User: The target is a DUF2442 domain-containing protein from Mesotoga.

Target sequence: MIRIAQAVAAEGLKLKLTFENGVSGTVDFSELATSPLFGPLKNDEFFESVSIVRDGRALAWAEELEICADSLFLRITGKKAEDIFPKTKAAL

Starting binder sequence: MSELLEFRLKRKVKDEKEIEKIIEDLKELVESVLEVEEYIEEEEGNRIYLIFYLEKNDSTIFDIEKRENSDGTFSVFISKWYLPSN

All structures and outcomes here are computed predictions, untested by experiment. What happens when the binder takes E6P, K10R and E41R?

Expert: Binder E6 lies against target C68 and S71, hydrogen bonding to both through its backbone. K10 pairs backbone to backbone with target E64, and E41 has no lasting contact. The modelled interaction gets much weaker. The binder shifts, P6 and R10 only graze the target, and their backbone bonds disappear. Proline lacks an amide hydrogen and may break the strand pairing, though its effect isn't isolated.

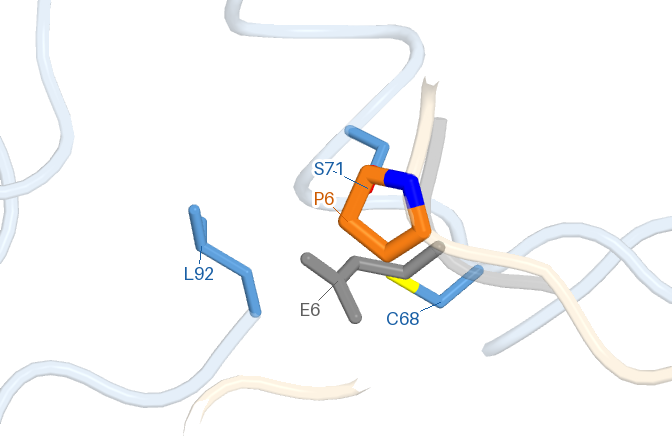
E6P near target C68 and S71, with the old side chain gray, the new one orange and target residues blue. Dashes in these pictures mark polar contacts in a single prediction; the text counts only contacts that most of the models share.

User: What about L5E with E6Y?

Expert: The starting binder remains the template. Its L5 rests against target I67, S71 and R75, next to E6 and its backbone bonds. This design is predicted to bind more weakly. Y6 keeps those bonds and E5 forms a salt bridge with R75, but the packing at both positions is gone. The charge pair may not make up for that loss.

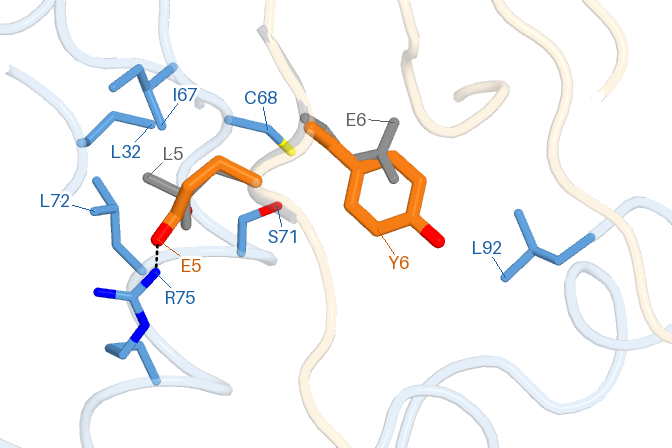
L5E and E6Y with target I67, C68, S71 and R75.

User: And L5S, E6M and F7Y together?

Expert: Binder L5 and E6 cover the target around I67, C68 and S71, while F7, in the first strand, meets target F38. Predicted binding is far weaker, with no reliable placement of the binder. Serine shrinks one nonpolar contact and tyrosine adds a hydroxyl to another, so either could contribute, as could M6.

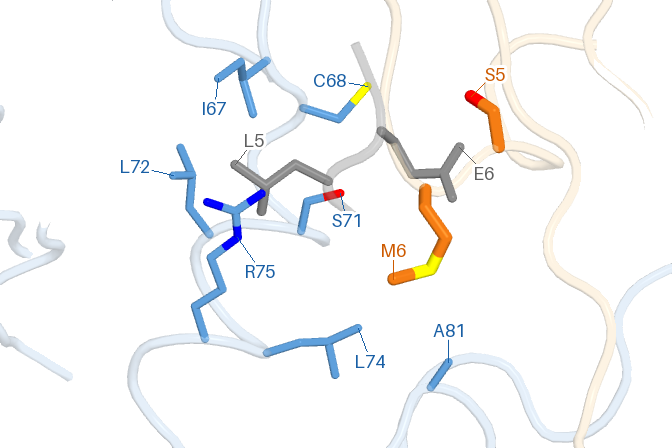
L5S and E6M beside target I67, C68, S71 and R75.

User: How does F7Y fare with R8L and L26P?

Expert: Besides F7 on target F38, this involves R8, whose backbone pairs with target E66, and L26, which touches target L37 from the binder's first helix. The modelled interaction weakens sharply, and the binder's position becomes uncertain. Proline within a helix is a likely problem, but the other mutations can't be cleared.

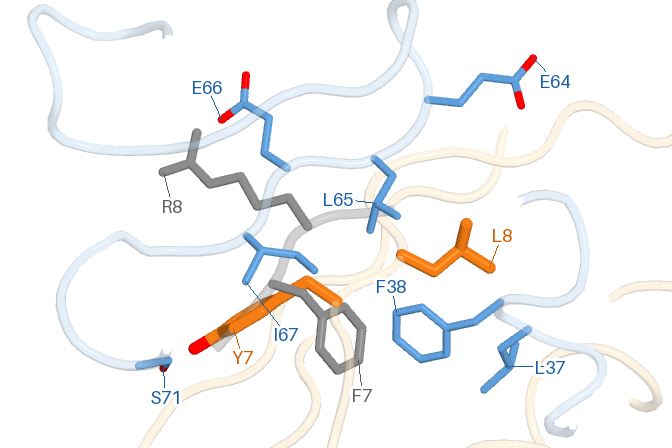
F7Y and R8L near target F38 and E66, with the variant laid onto the template's pose.

User: What do E3D, L5W and L26W do?

Expert: Binder E3 only brushes target R75, L5 sits on target I67, S71 and R75, and L26 contacts target L37. The design is predicted to bind much more weakly. No trustworthy arrangement emerges, perhaps because tryptophan is too bulky for one or both leucine sites.

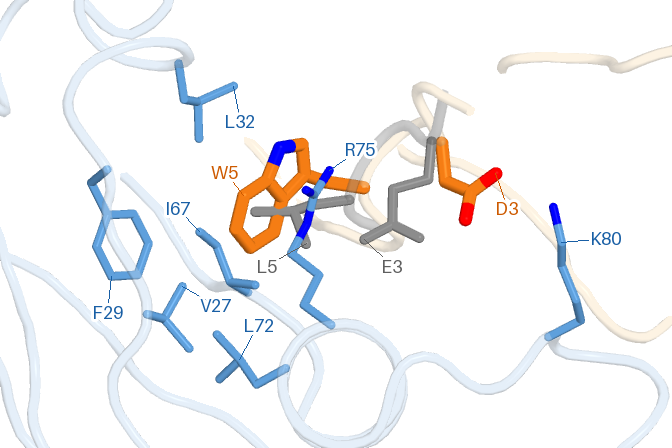
E3D and L5W among target L32, I67 and R75.

User: Suppose the mutations are L5M, L9D and R11Y.

Expert: L5 has its usual contacts around target I67. Binder L9 nestles against target L37 and L65, and R11 hydrogen bonds to the L37 backbone. The modelled interaction becomes far weaker, leaving no dependable pose. Placing a charged aspartate between leucines is the likeliest cost, although the mutations aren't separated.

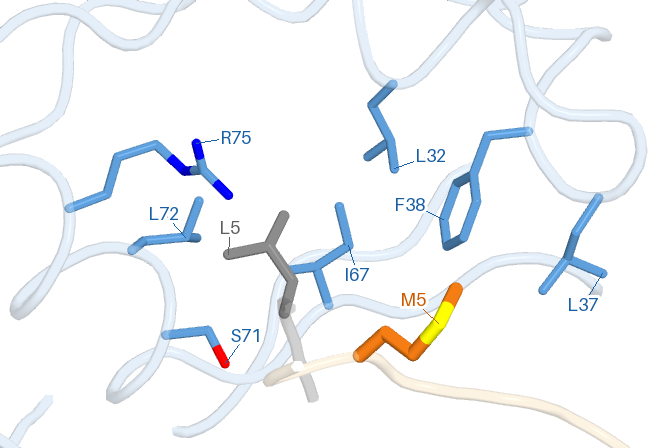
L5M with target L32, I67, S71 and R75.

User: What does L26W do alone?

Expert: Binder L26 leans on target L37. With tryptophan there, predicted binding weakens greatly and the complex has no well-defined arrangement. This mutation is therefore sufficient for a large loss. The big ring probably crowds L37 or disturbs how the binder's helix packs.

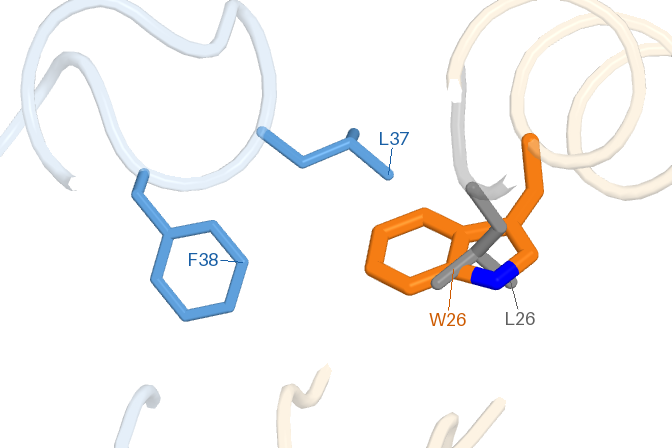
L26W next to target L37 and F38.

User: And R8T alone?

Expert: Binder R8 bonds through its backbone to target E66, with its positive charge near target R54. The modelled interaction stays about the same. T8 keeps the backbone bond and removes the like-charge pairing, while binder W81 loses contact with E66. The backbone seems to matter more than the side chain here. The template is unchanged.

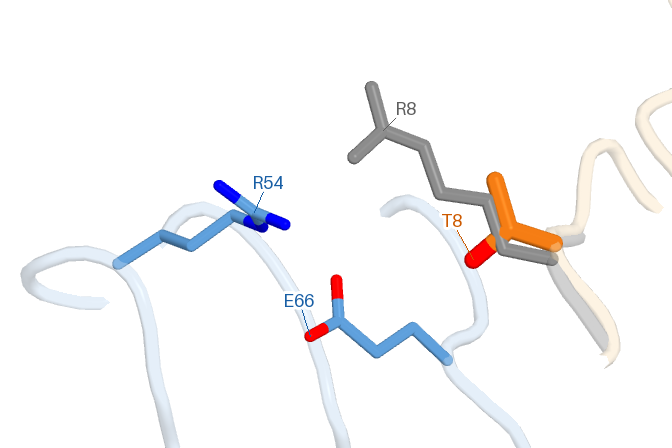
R8T beside target R54 and E66.

User: What comes of L5P with D25S?

Expert: Binder L5 contacts target I67, S71 and R75, and D25, in the helix, lies against target P36 and L37. This design is predicted to bind more tightly and becomes the template. P5 now touches target L32, S25 keeps only L37, and binder L29 gains contact with target S35. Proline may steady the loop leading into the strand, though either mutation could be responsible.

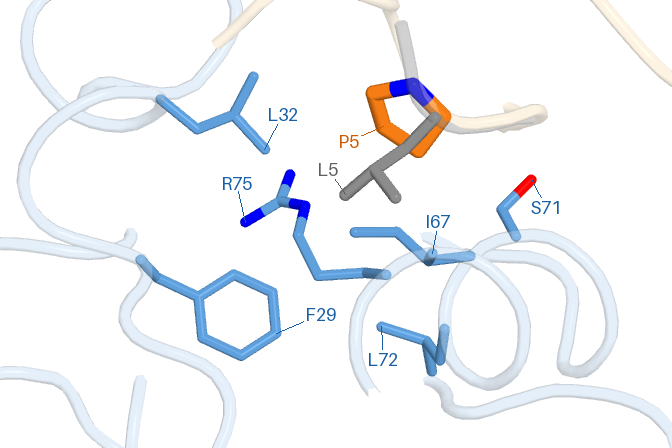
L5P surrounded by target L32, I67, S71 and R75.

User: How does that template respond to F7H?

Expert: Binder F7 sits against target F38. The modelled interaction gets much weaker, and the binder can't be placed with confidence. Histidine keeps a ring but is smaller and more polar, which suggests this spot needs a nonpolar surface. That would also fit the losses in both designs containing F7Y.

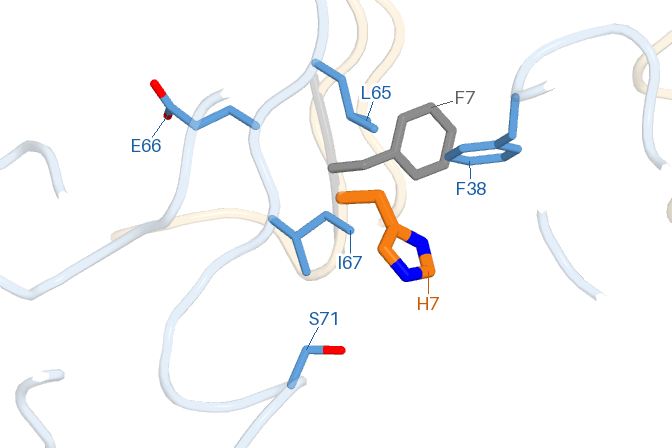
F7H near target F38, L65 and I67.

User: What about E6F and L9H?

Expert: Binder E6 makes backbone hydrogen bonds with target C68 and S71, and L9 now contacts target L37, F38 and L65. Binding is predicted to be far weaker, with the pose unresolved. Histidine brings polar atoms into a greasy cluster, which plausibly hurts, but the bulky F6 may share the blame.

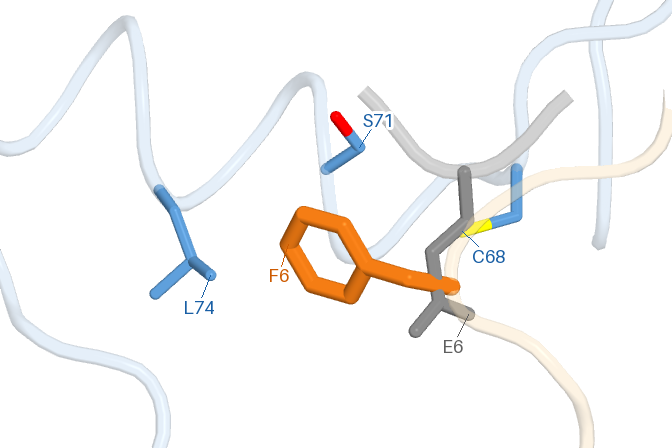
E6F with target C68, S71 and L74.

User: What if the binder carries L29F and N86Q?

Expert: Binder L29 meets target S35 and F38 from the helix, while N86, the binder's last residue, makes no regular contact. A large weakening of the modelled interaction follows, and no credible pose remains. Given their locations, crowding by F29 is a likelier cause than Q86, though neither is tested alone.

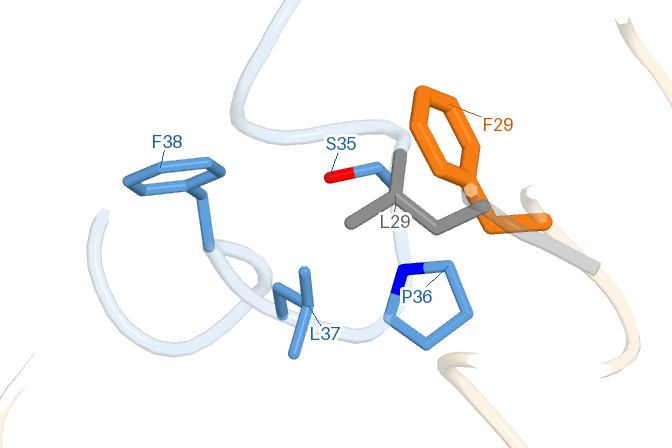
L29F beside target S35, P36, L37 and F38.

User: How about Y82L?

Expert: Y82, in a loop near the binder's end, just skims target C68. The design is predicted to bind more weakly. The binder moves, and L82 settles against target D70, L74 and F85. These new contacts don't explain the loss, though the shift may compromise the fit elsewhere.

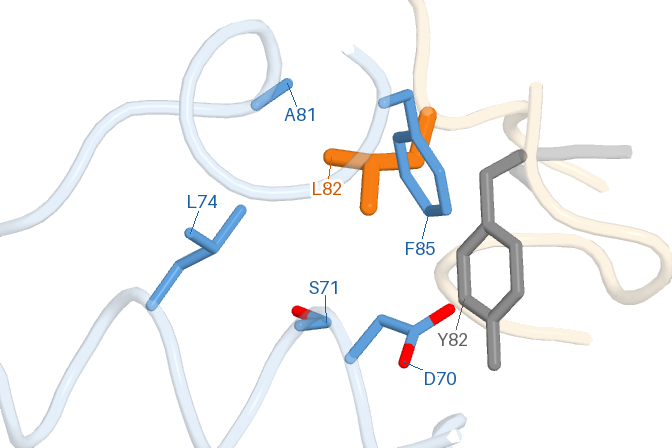
Y82L near target D70, L74 and F85, with the old binder laid onto the new pose.

User: What is the effect of L9Q with K10E?

Expert: Binder L9 fills the space by target L37, F38 and L65, and K10 pairs with the backbone of target E64. The modelled interaction is much weaker. In a shifted pose, Q9 hydrogen bonds to the L37 backbone and still touches L37 and L65, but loses F38. E10 keeps the backbone bond, while binder P5 and E6 lose their links to target L32 and S71. A polar residue probably suits position 9 poorly, and E10 may be repelled by target E63 and E64.

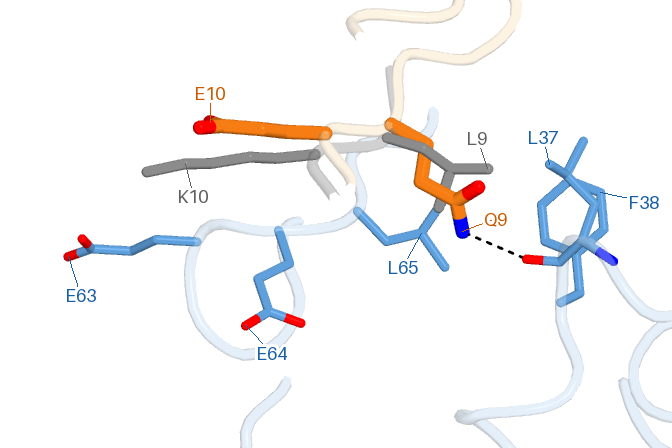
L9Q and K10E with target L37, F38, E63, E64 and L65.

User: And E6V, R11K and S25D?

Expert: Binder E6 has its backbone bonds to target C68 and S71, R11 bonds to the backbone of target L37, and S25 touches L37. The modelled interaction gets stronger, making this the template. V6 retains the C68 bond, K11 both bonds to and packs against L37, and the restored D25 regains target P36. As the pose shifts, binder E3 forms a salt bridge with target R57, and binder L4 reaches target R54 and R57. Valine's preference for strands and better packing around L37 could both help, but the credit can't be divided.

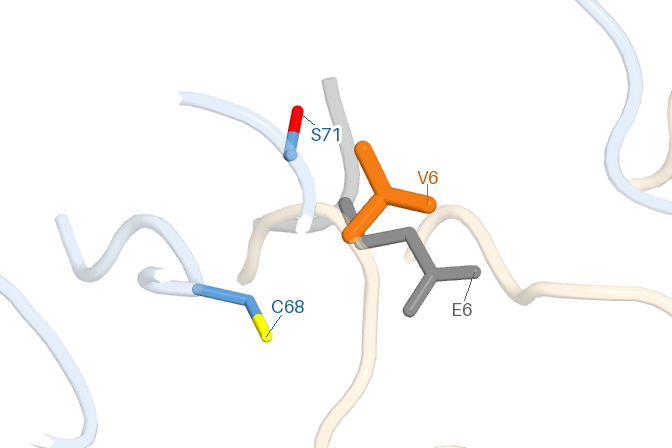
E6V next to target C68 and S71.

User: What does M1S do?

Expert: Binder M1 makes only glancing contact with target T88. The design is predicted to bind more tightly and takes over as the template. S1 has no persistent contact, but the pose changes: binder P5 meets target I67, and V6 packs against target C68 and regains the backbone bond to S71. Binder E3 and L4 let go of target R54 and R57. The benefit appears indirect, perhaps from better seating of the strand's start.

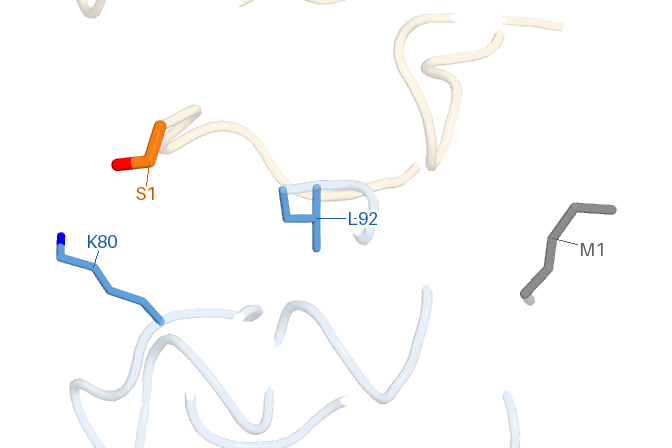
M1S with target K80 and L92, with the old binder laid onto the new pose.

User: And S2N?

Expert: Binder S2 has no stable contact with the target. Predicted binding is essentially unchanged, so the template stays. N2 makes no lasting contact either, as expected for a swap between small polar residues on a loose end.

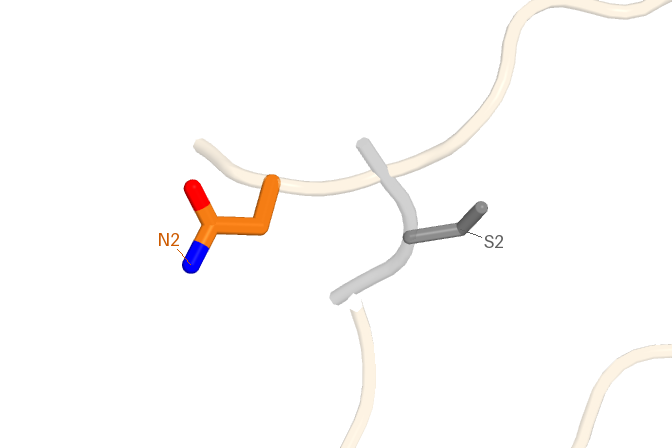
S2N, with the old binder laid onto the new pose and no target residue close enough to draw.

User: What happens with P5S, R8M and D25L?

Expert: Binder P5 rests on target I67, R8 pairs with the backbone of target E66, and D25 touches target P36 and L37. The modelled interaction gets far weaker, and the binding position is unclear. Serine may loosen the loop that proline restrains. Since positions 8 and 25 change too, that is only a possibility.

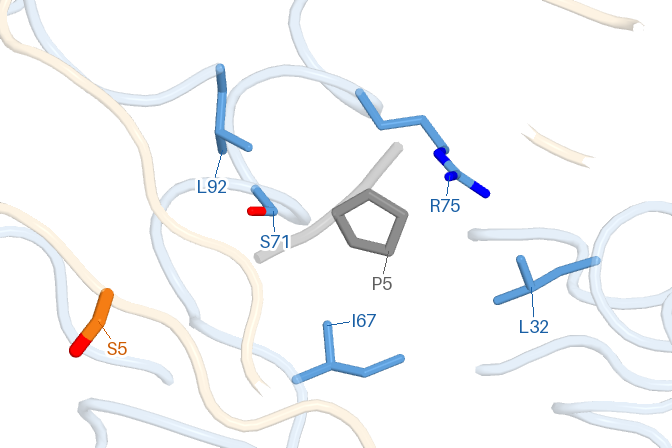
P5S near target L32, I67, S71 and R75, with the variant laid onto the template's pose.

User: How do E3D and V6L fare?

Expert: Binder E3 hardly reaches target R75, while V6 lies against target C68 and makes backbone bonds to C68 and S71. The design is predicted to bind much more weakly. The binder shifts, and D3 only grazes target R57. L6 keeps the C68 bond but loses the S71 bond and packs against target S71 and P86 instead, while P5 leaves target I67. The longer side chain may unseat this end of the strand, though D3 could contribute.

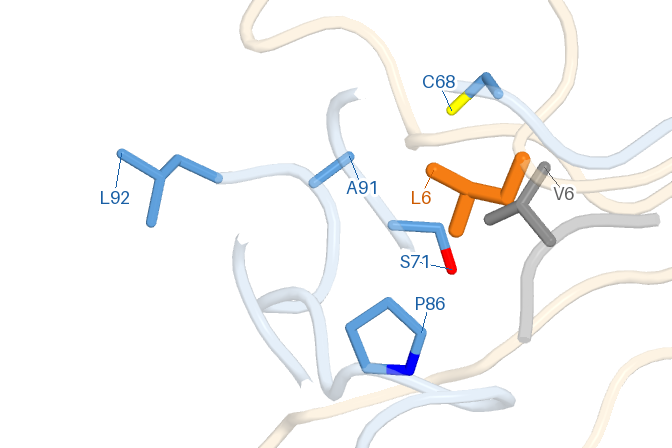
V6L among target C68, S71 and P86.

User: Which design is best overall?

Expert: It is the template produced by M1S, which carries M1S, L5P, E6V and R11K relative to the start, with position 25 back to aspartate. It is predicted to bind far more tightly than the starting binder, and its interface is modelled with confidence.

Final binder sequence: SSELPVFRLKKKVKDEKEIEKIIEDLKELVESVLEVEEYIEEEEGNRIYLIFYLEKNDSTIFDIEKRENSDGTFSVFISKWYLPSN

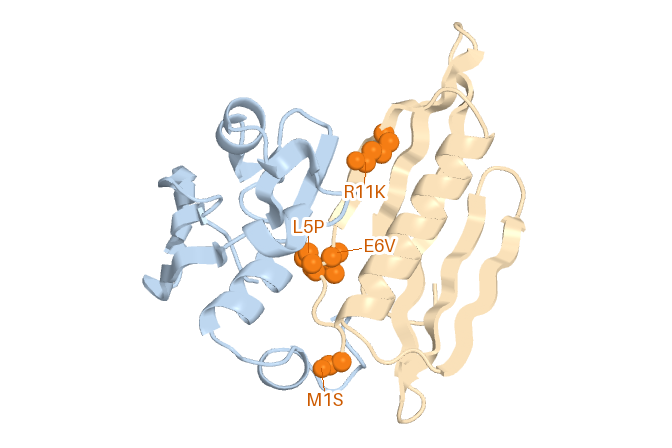
The final complex, with the target pale blue, the binder pale orange and side chains that differ from the start as orange spheres.

User: What does this target want from a binder?

Expert: The predictions favor a strand that pairs with the target's own, with backbone bonds from binder positions 6, 8 and 10 to target C68, E66 and E64. Compact valine suits position 6, where designs with proline or larger nonpolar or aromatic residues fare worse, always alongside other mutations. Position 8 accepts arginine or threonine. Proline at 5, against target I67, and a small serine at 1 accompany the best predicted fit.

The other anchor is the nonpolar patch at target L37, F38 and L65. The predictions favor phenylalanine at binder position 7 and leucines at 9, 26 and 29, with I22, D25 and K11 also surrounding L37. Tyrosine is preferred over leucine at 82, where it touches target A91 in the final design.

They argue against polar replacements at 7 and 9 and bulky rings at 26 and 29, most directly for F7H and L26W, which are tested alone. New contacts, even salt bridges, don't appear to compensate for disturbing the strand pairing or this patch.